Q: The target is a bAvd-like domain-containing protein with this sequence: MTELKICYLLWHSFLIDLPRLTRYTLGVKIDNLFTELLGITIAAQYTKRTDKLEFLEELNRKFDNLKYFITILWEAKGLSAGKYAQLSQKLTRIGQMLGGWIALLKRNSPN

The starting binder is a nanobody: EVQLVESGGGLVQPGGSLRLSCAASGSTFDILLMAWYRQAPGKGRELVAGIFEEWSRDYADSVKGRFTISRDNAKNTLYLQMNSLRPEDTAVYYCAFLVWDEEDGKVTLYWGQGTLVTVSS

Structure prediction before any mutation:
Amino acid sequence: MTELKICYLLWHSFLIDLPRLTRYTLGVKIDNLFTELLGITIAAQYTKRTDKLEFLEELNRKFDNLKYFITILWEAKGLSAGKYAQLSQKLTRIGQMLGGWIALLKRNSPN
Amino acid sequence: EVQLVESGGGLVQPGGSLRLSCAASGSTFDILLMAWYRQAPGKGRELVAGIFEEWSRDYADSVKGRFTISRDNAKNTLYLQMNSLRPEDTAVYYCAFLVWDEEDGKVTLYWGQGTLVTVSS
């Protein structure tokens, strides 16, 4: 997923600027979630249609966890409002793409 | 507002090929995903193939290996190459675009009018 990769690179560019304690706690957790999600999106290219919906719903749940931890990082003063806004805008777009993909698969009706 | 125009449908014999096109036009918009659906007589609408960005393709099992979905980003055009066509592929084919509307900040699913594909001797 190209959008998720762009979002990760943006996040990674902010990682070095995090306060030291936050970097090695929430920063590492967020980075691990990002790289896990990137790995899952690569694997999704090879997922059969019959498994795809369940796979995407799990991906969406993990993506929601990522959004939650980034919000916590901002609330803990680890991100500036401007950096949080940039990440949030990209995360919203990715969430719309995932939700749209799930909705399209659910519209697949034999009737 | 976005308008989708399908083309390339027609009558073809079993084993033949067709290439469908779907061109998007309209005001400033951002396309999040593109798909082809089909609806055979008396049946529900089936998702045939979808593109989620440039890298992710999804196909119905019944068409995998025979159909290829592709896009031209410069032209906002979606293609469906249909090879080894069977009578069971007879349907009205619709394109669908999920579009981010900059003006409203909303995501809208647009549909084309459909193009008929008939596979018959």

Where do they meet?

A: The site is mostly helical, including target Arg49, Lys52 and the stretch from Arg93 to Arg107, along with the loop that follows. The nanobody meets it with all three CDR loops and part of its framework. Numbering is sequential along each chain, with no antibody scheme. All structures and binding changes here are computed, not measured.

Q: The starting design is the running best. Rate p.Ile31Gln/p.Asp58Glu as positive, negative or null for affinity.

A: Strongly negative, by prediction. In the running best, binder Ile31 only grazes target Arg93, while Asp58 in CDR2 forms salt bridges with target Arg49 and Lys52. Glutamate keeps the charge, but its extra length may misplace it. The variant has no reliable modelled pose, and neither mutation can be blamed alone.

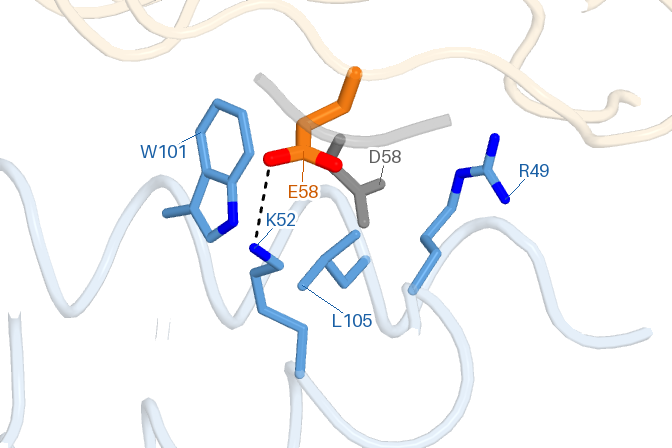
The p.Asp58Glu mutation, old side chain gray and new orange, with target Arg49, Lys52, Trp101 and Leu105 in blue. Dashes in these pictures mark polar contacts in a single prediction; the discussion ignores those that don't recur across predictions.

Q: Is it true that p.Leu33Tyr would impair recognition of the target?

A: True, predicted recognition is badly impaired. Binder Leu33 in CDR1 rests against target Gly100, Trp101 and Leu104. Tyrosine's rigid ring and hydroxyl may fit this nonpolar patch poorly, though its placement is uncertain.

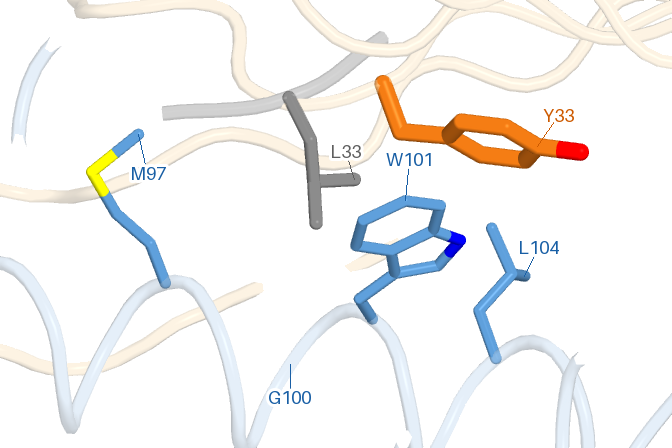
The p.Leu33Tyr mutation beside target Met97, Gly100, Trp101 and Leu104.

Q: How does p.Asp58Gln compare with the running best?

A: It is expected to underperform by a wide margin. Neutral glutamine cannot replace the aspartate's salt bridges to target Arg49 and Lys52, which may be why no convincing complex emerges.

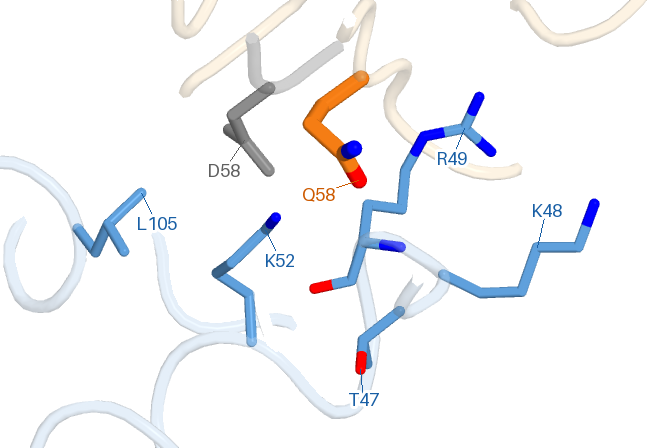
The p.Asp58Gln mutation near target Lys48, Arg49 and Lys52.

Q: What is the net effect of p.Asp58Asn on binding?

A: A large predicted loss. Asparagine is nearly aspartate's size and shape, yet the pose becomes unreliable. This suggests that the negative charge itself matters opposite target Arg49 and Lys52.

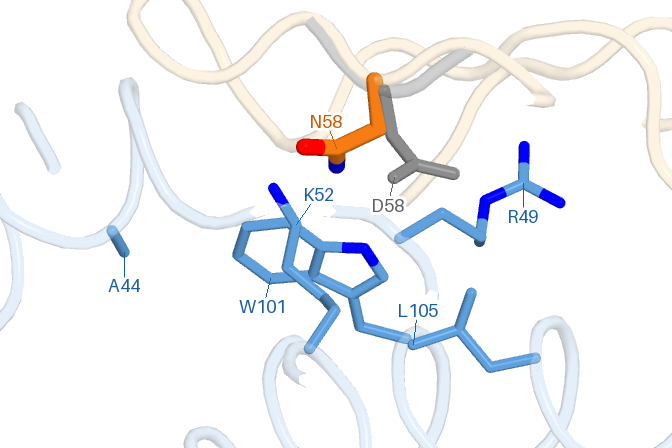
The p.Asp58Asn variant laid onto the earlier design's pose, with target Arg49, Lys52 and Trp101.

Q: Does p.Leu33Gly/p.Tyr59Phe improve binding?

A: No, it makes predicted binding worse. Glycine removes the binder side chain that covers target Gly100, Trp101 and Leu104, while phenylalanine takes the hydroxyl from a CDR2 residue that only brushes target Arg49. Lost packing is a plausible cause, but the mutations come together and the new pose is uncertain.

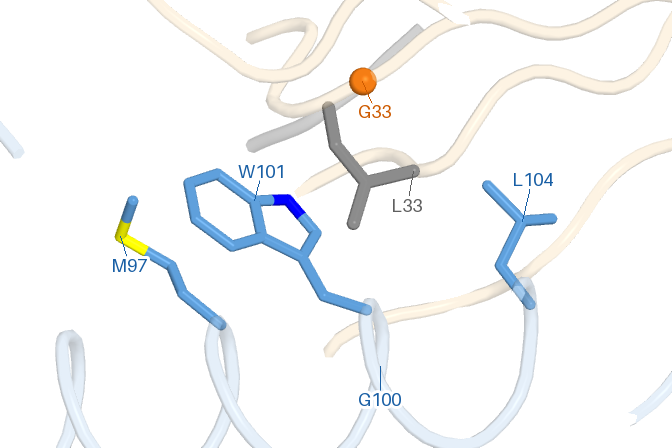
The p.Leu33Gly mutation facing target Met97, Gly100, Trp101 and Leu104.

Q: Gain, loss or no change from p.Asp30Leu?

A: A large computed loss. Binder Asp30 in CDR1 makes a salt bridge with target Arg93. Leucine offers that arginine neither charge nor a side-chain hydrogen bond, a likely reason the variant finds no dependable placement.

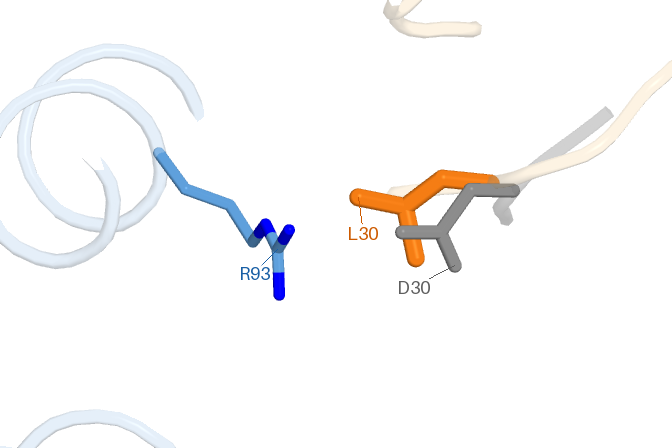
The p.Asp30Leu mutation beside target Arg93.

Q: Is p.Leu33Met positive, negative or null for affinity?

A: Predicted to be strongly negative. Methionine is hydrophobic like leucine, but longer and more flexible. The old contacts with target Gly100, Trp101 and Leu104 don't explain so large a drop, and there is no trustworthy new pose to inspect.

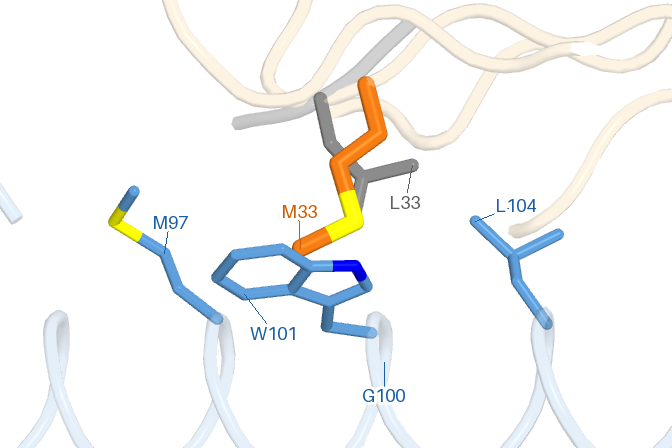
The p.Leu33Met mutation with target Met97, Gly100, Trp101 and Leu104.

Q: Would p.Glu53His/p.Asp58Tyr impair recognition?

A: Yes, severely in the prediction. Binder Glu53 in CDR2 hydrogen-bonds to the backbone of target Thr2 and Glu3 and touches Met97, though it lies near Glu3's like charge. Histidine might ease that repulsion, but tyrosine at binder position 58 gives up the salt bridges to target Arg49 and Lys52. The pose is unresolved, and the two effects can't be separated.

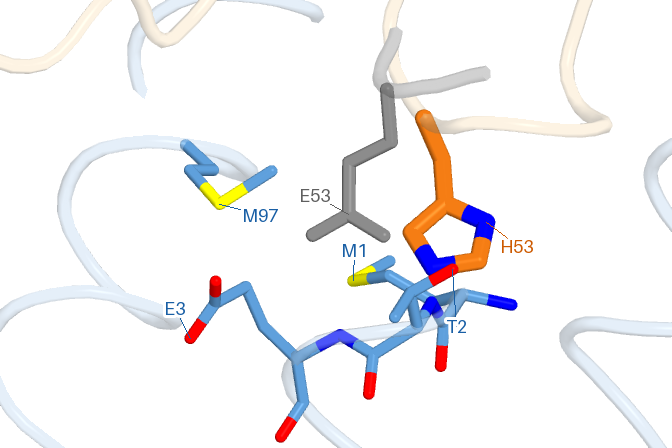
The p.Glu53His mutation, with the variant laid onto the earlier design's pose, near target Thr2, Glu3 and Met97.

Q: Evaluate p.Leu32Ile/p.Tyr59Trp against the running best.

A: It is predicted to fall far short. Binder Leu32 in CDR1 lies against target Arg93 and Met97, and isoleucine branches closer to the backbone, which could disturb that fit. Tryptophan adds bulk where binder Tyr59 scarcely reaches target Arg49. Either could be responsible, and the new contacts can't be assigned.

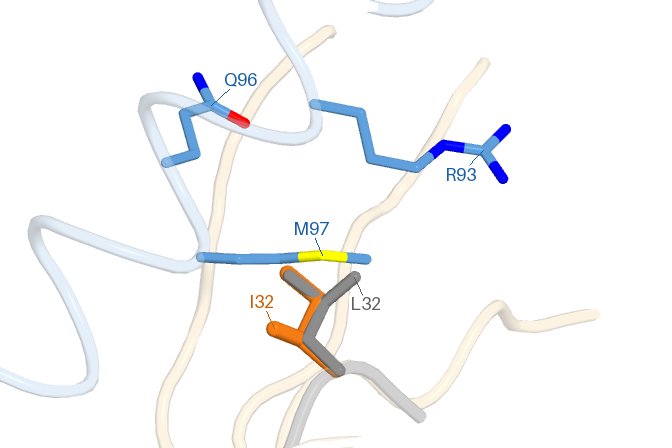
The p.Leu32Ile mutation next to target Arg93, Gln96 and Met97.

Q: What is the net effect when the running best takes p.Leu33Asp?

A: A large net loss in modelled binding. A charge replaces the leucine that contacts target Gly100, Trp101 and Leu104. Burying a carboxylate without a partner is costly, which probably explains the lack of a well-defined complex.

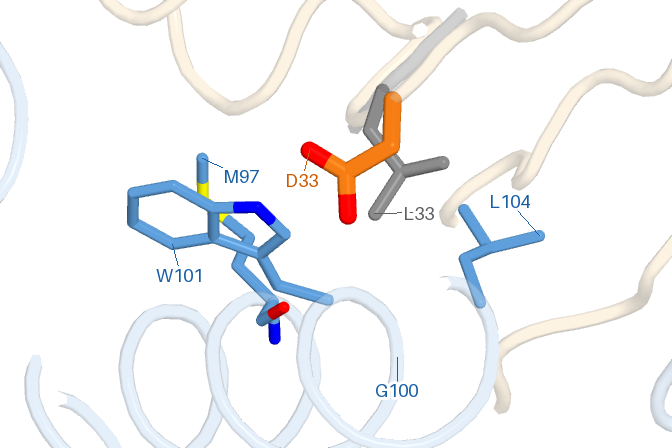
The p.Leu33Asp mutation opposite target Met97, Gly100, Trp101 and Leu104.

Q: Does p.Val107Ser improve binding to the target?

A: Yes, predicted binding improves greatly. Binder Val107 in CDR3 simply leans on target Gln96. Serine keeps that contact and adds hydrogen bonds to it through both side chain and backbone, so a small polar residue seems to suit the glutamine's amide better.

Elsewhere, binder Leu32 now reaches target Gln96, binder Glu53 no longer sits against the like-charged target Glu3, and binder Trp55 loses touch with target Thr41. This variant becomes the running best.

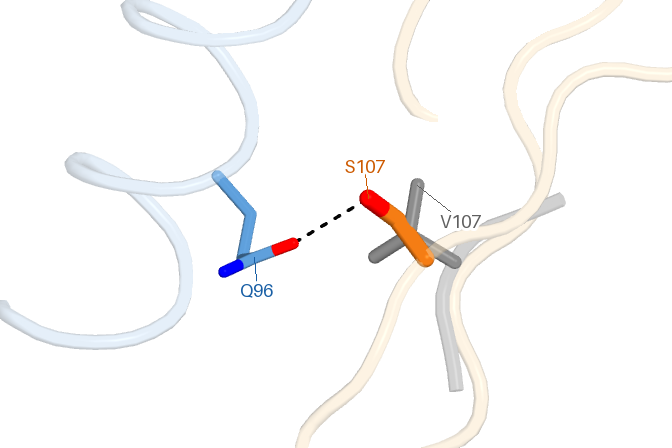
The p.Val107Ser mutation beside target Gln96.

Q: On that background, gain, loss or no change from p.Trp100Tyr?

A: A predicted gain. Binder Trp100 in CDR3 contacts target Thr92 and Gln96, whereas tyrosine contacts Arg93 and Gln96. Aromatic rings often lie well against arginine, and the smaller ring may fit better here. The mutation is carried forward with Ser107.

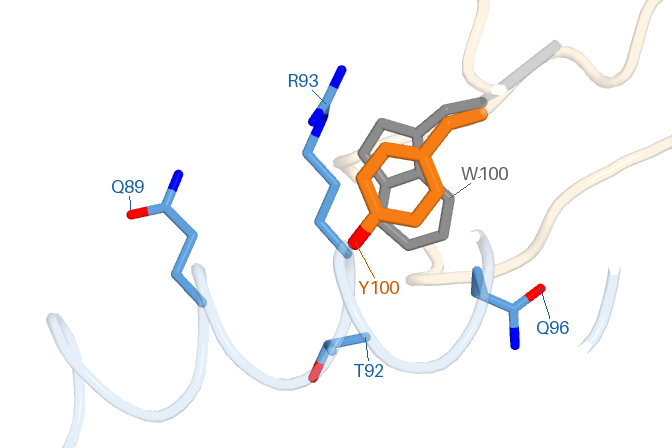
The p.Trp100Tyr mutation with target Gln89, Thr92, Arg93 and Gln96.

Q: Rate p.Leu33Met/p.Trp55Tyr for affinity: positive, negative or null?

A: Positive, by prediction. Binder Leu33 at this point touches target Met97, Gly100, Trp101 and Leu104. Methionine keeps all but Gly100, which binder Leu98 picks up. In CDR2, Trp55 only skims target Thr2, and tyrosine skims Thr2 and Gln45. Binder Glu53 shifts from target Thr2 and Met97 to Trp101, and binder Asp58 loses its bridge to target Lys52.

Both mutations join the running best. Since p.Leu33Met alone fares badly in the starting design, its effect may depend on Tyr55 or the altered CDR3. Neither mutation in this round can take sole credit.

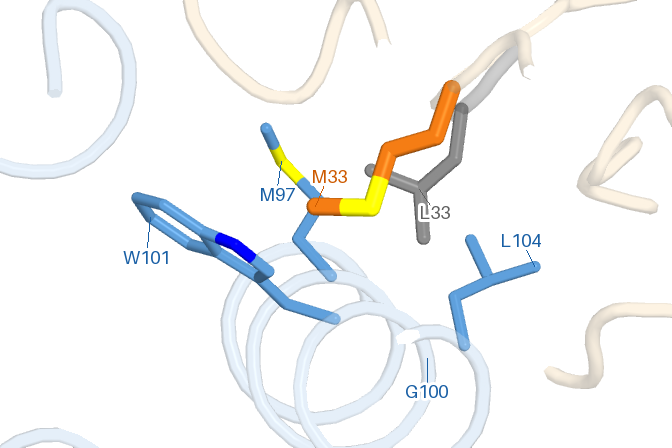
The p.Leu33Met mutation among target Met97, Gly100, Trp101 and Leu104.

Q: True or not: p.Leu109Pro would impair recognition?

A: True, modelled recognition suffers heavily. Binder Leu109 in CDR3 nestles against target Leu104 and Arg107. Proline has less reach, lacks a backbone NH and constrains the chain, so it may spoil both packing and loop shape. No clear pose is available to confirm that.

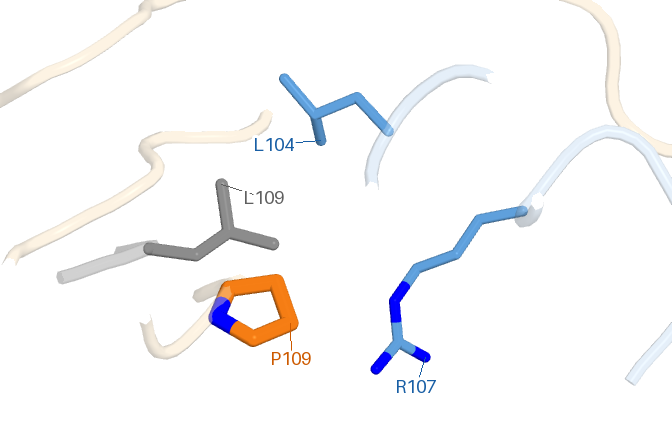
The p.Leu109Pro mutation near target Leu104 and Arg107.

Q: How does p.Asp30Lys measure up to the running best?

A: It is expected to perform far worse. The binder's salt bridge to target Arg93 gives way to a positive charge that would likely repel the arginine, and the placement becomes doubtful. Together with the leucine result, this points to a need for an acid here.

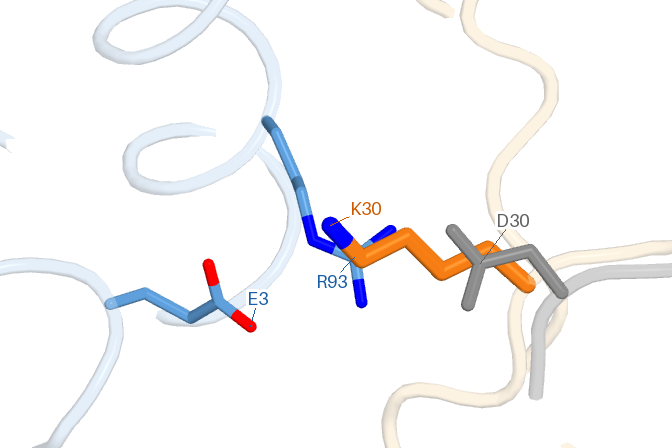
The p.Asp30Lys variant laid onto the earlier design's pose, with target Glu3 and Arg93.

Q: What net effect does p.Leu98Thr have?

A: A large loss in computed binding. Binder Leu98 in CDR3 covers target Gly100, where the absence of a side chain lets a partner approach the helix closely. Shorter, more polar threonine may leave that space unfilled, although its contacts can't be established.

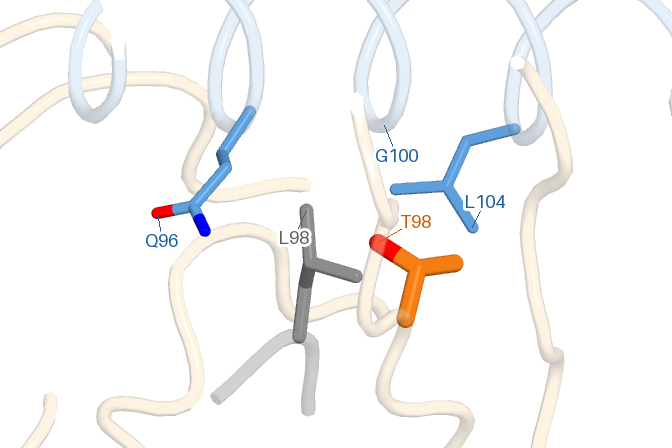
The p.Leu98Thr mutation facing target Gln96, Gly100 and Leu104.

Q: Does p.Tyr100Ile improve binding?

A: No, predicted binding is worse. Isoleucine keeps tyrosine's contact with target Gln96 but loses Arg93, and binder Ser107 loses its backbone hydrogen bond to Gln96. Binder Tyr37 also parts from target Leu104, while binder Met33 gains target Gly100 and binder Glu53 trades target Trp101 for Met1 and Thr2. The tyrosine ring may help seat CDR3, and it stays.

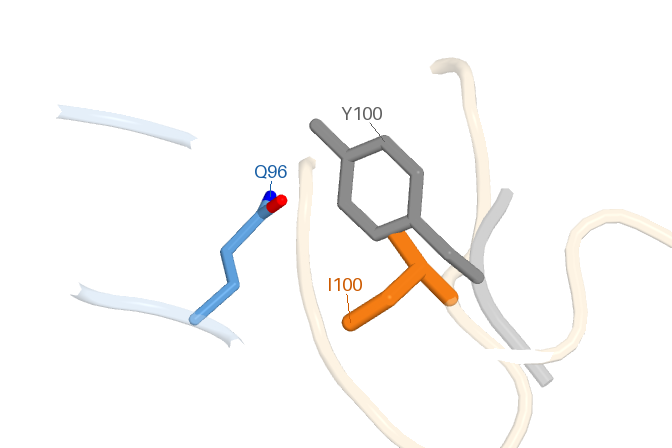
The p.Tyr100Ile mutation beside target Gln96, with the old binder laid onto the new pose.

Q: Gain, loss or no change from p.Glu53Asp?

A: Essentially no predicted change. Both acids touch target Trp101, so the shorter side chain appears to be enough. The running best keeps Glu53.

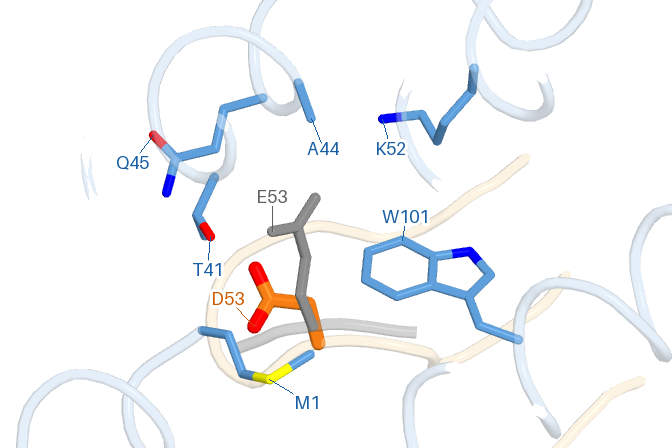
The p.Glu53Asp mutation with target Gln45, Lys52 and Trp101.

Q: Which design is best overall?

A: The one carrying p.Leu33Met/p.Trp55Tyr/p.Trp100Tyr/p.Val107Ser. Its interface is modelled with confidence, and it is predicted to bind far better than the start.

Its sequence is: EVQLVESGGGLVQPGGSLRLSCAASGSTFDILMMAWYRQAPGKGRELVAGIFEEYSRDYADSVKGRFTISRDNAKNTLYLQMNSLRPEDTAVYYCAFLVYDEEDGKSTLYWGQGTLVTVSS

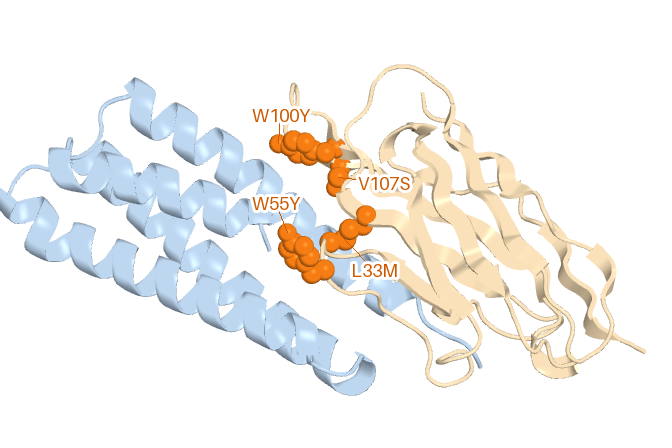
The whole final complex, target pale blue and binder pale orange, with side chains that differ from the start as orange spheres.

Q: What does this target want from a binder?

A: The predictions favor aspartates at binder positions 30 and 58, paired with target Arg93 and Arg49. They favor nonpolar side chains along the helix around target Met97, Gly100, Trp101 and Leu104, supplied by binder Leu32, Met33, Phe52, Leu98 and Leu109. Whether leucine or methionine suits position 33 seems to depend on the surrounding sequence. Near target Gln96, they favor a small hydrogen-bonding serine at binder position 107 and tyrosine at 100.

Binder position 53 accepts either acid. Framework Tyr37, Arg45 and Leu47 add hydrogen bonds around the target helix's end and the following loop, though no round tests them.

The predictions argue against removing the charge at binder position 30 or 58, reversing it at 30, putting tyrosine, aspartate or probably glycine at 33, and introducing threonine at 98, isoleucine at 100 or proline at 109.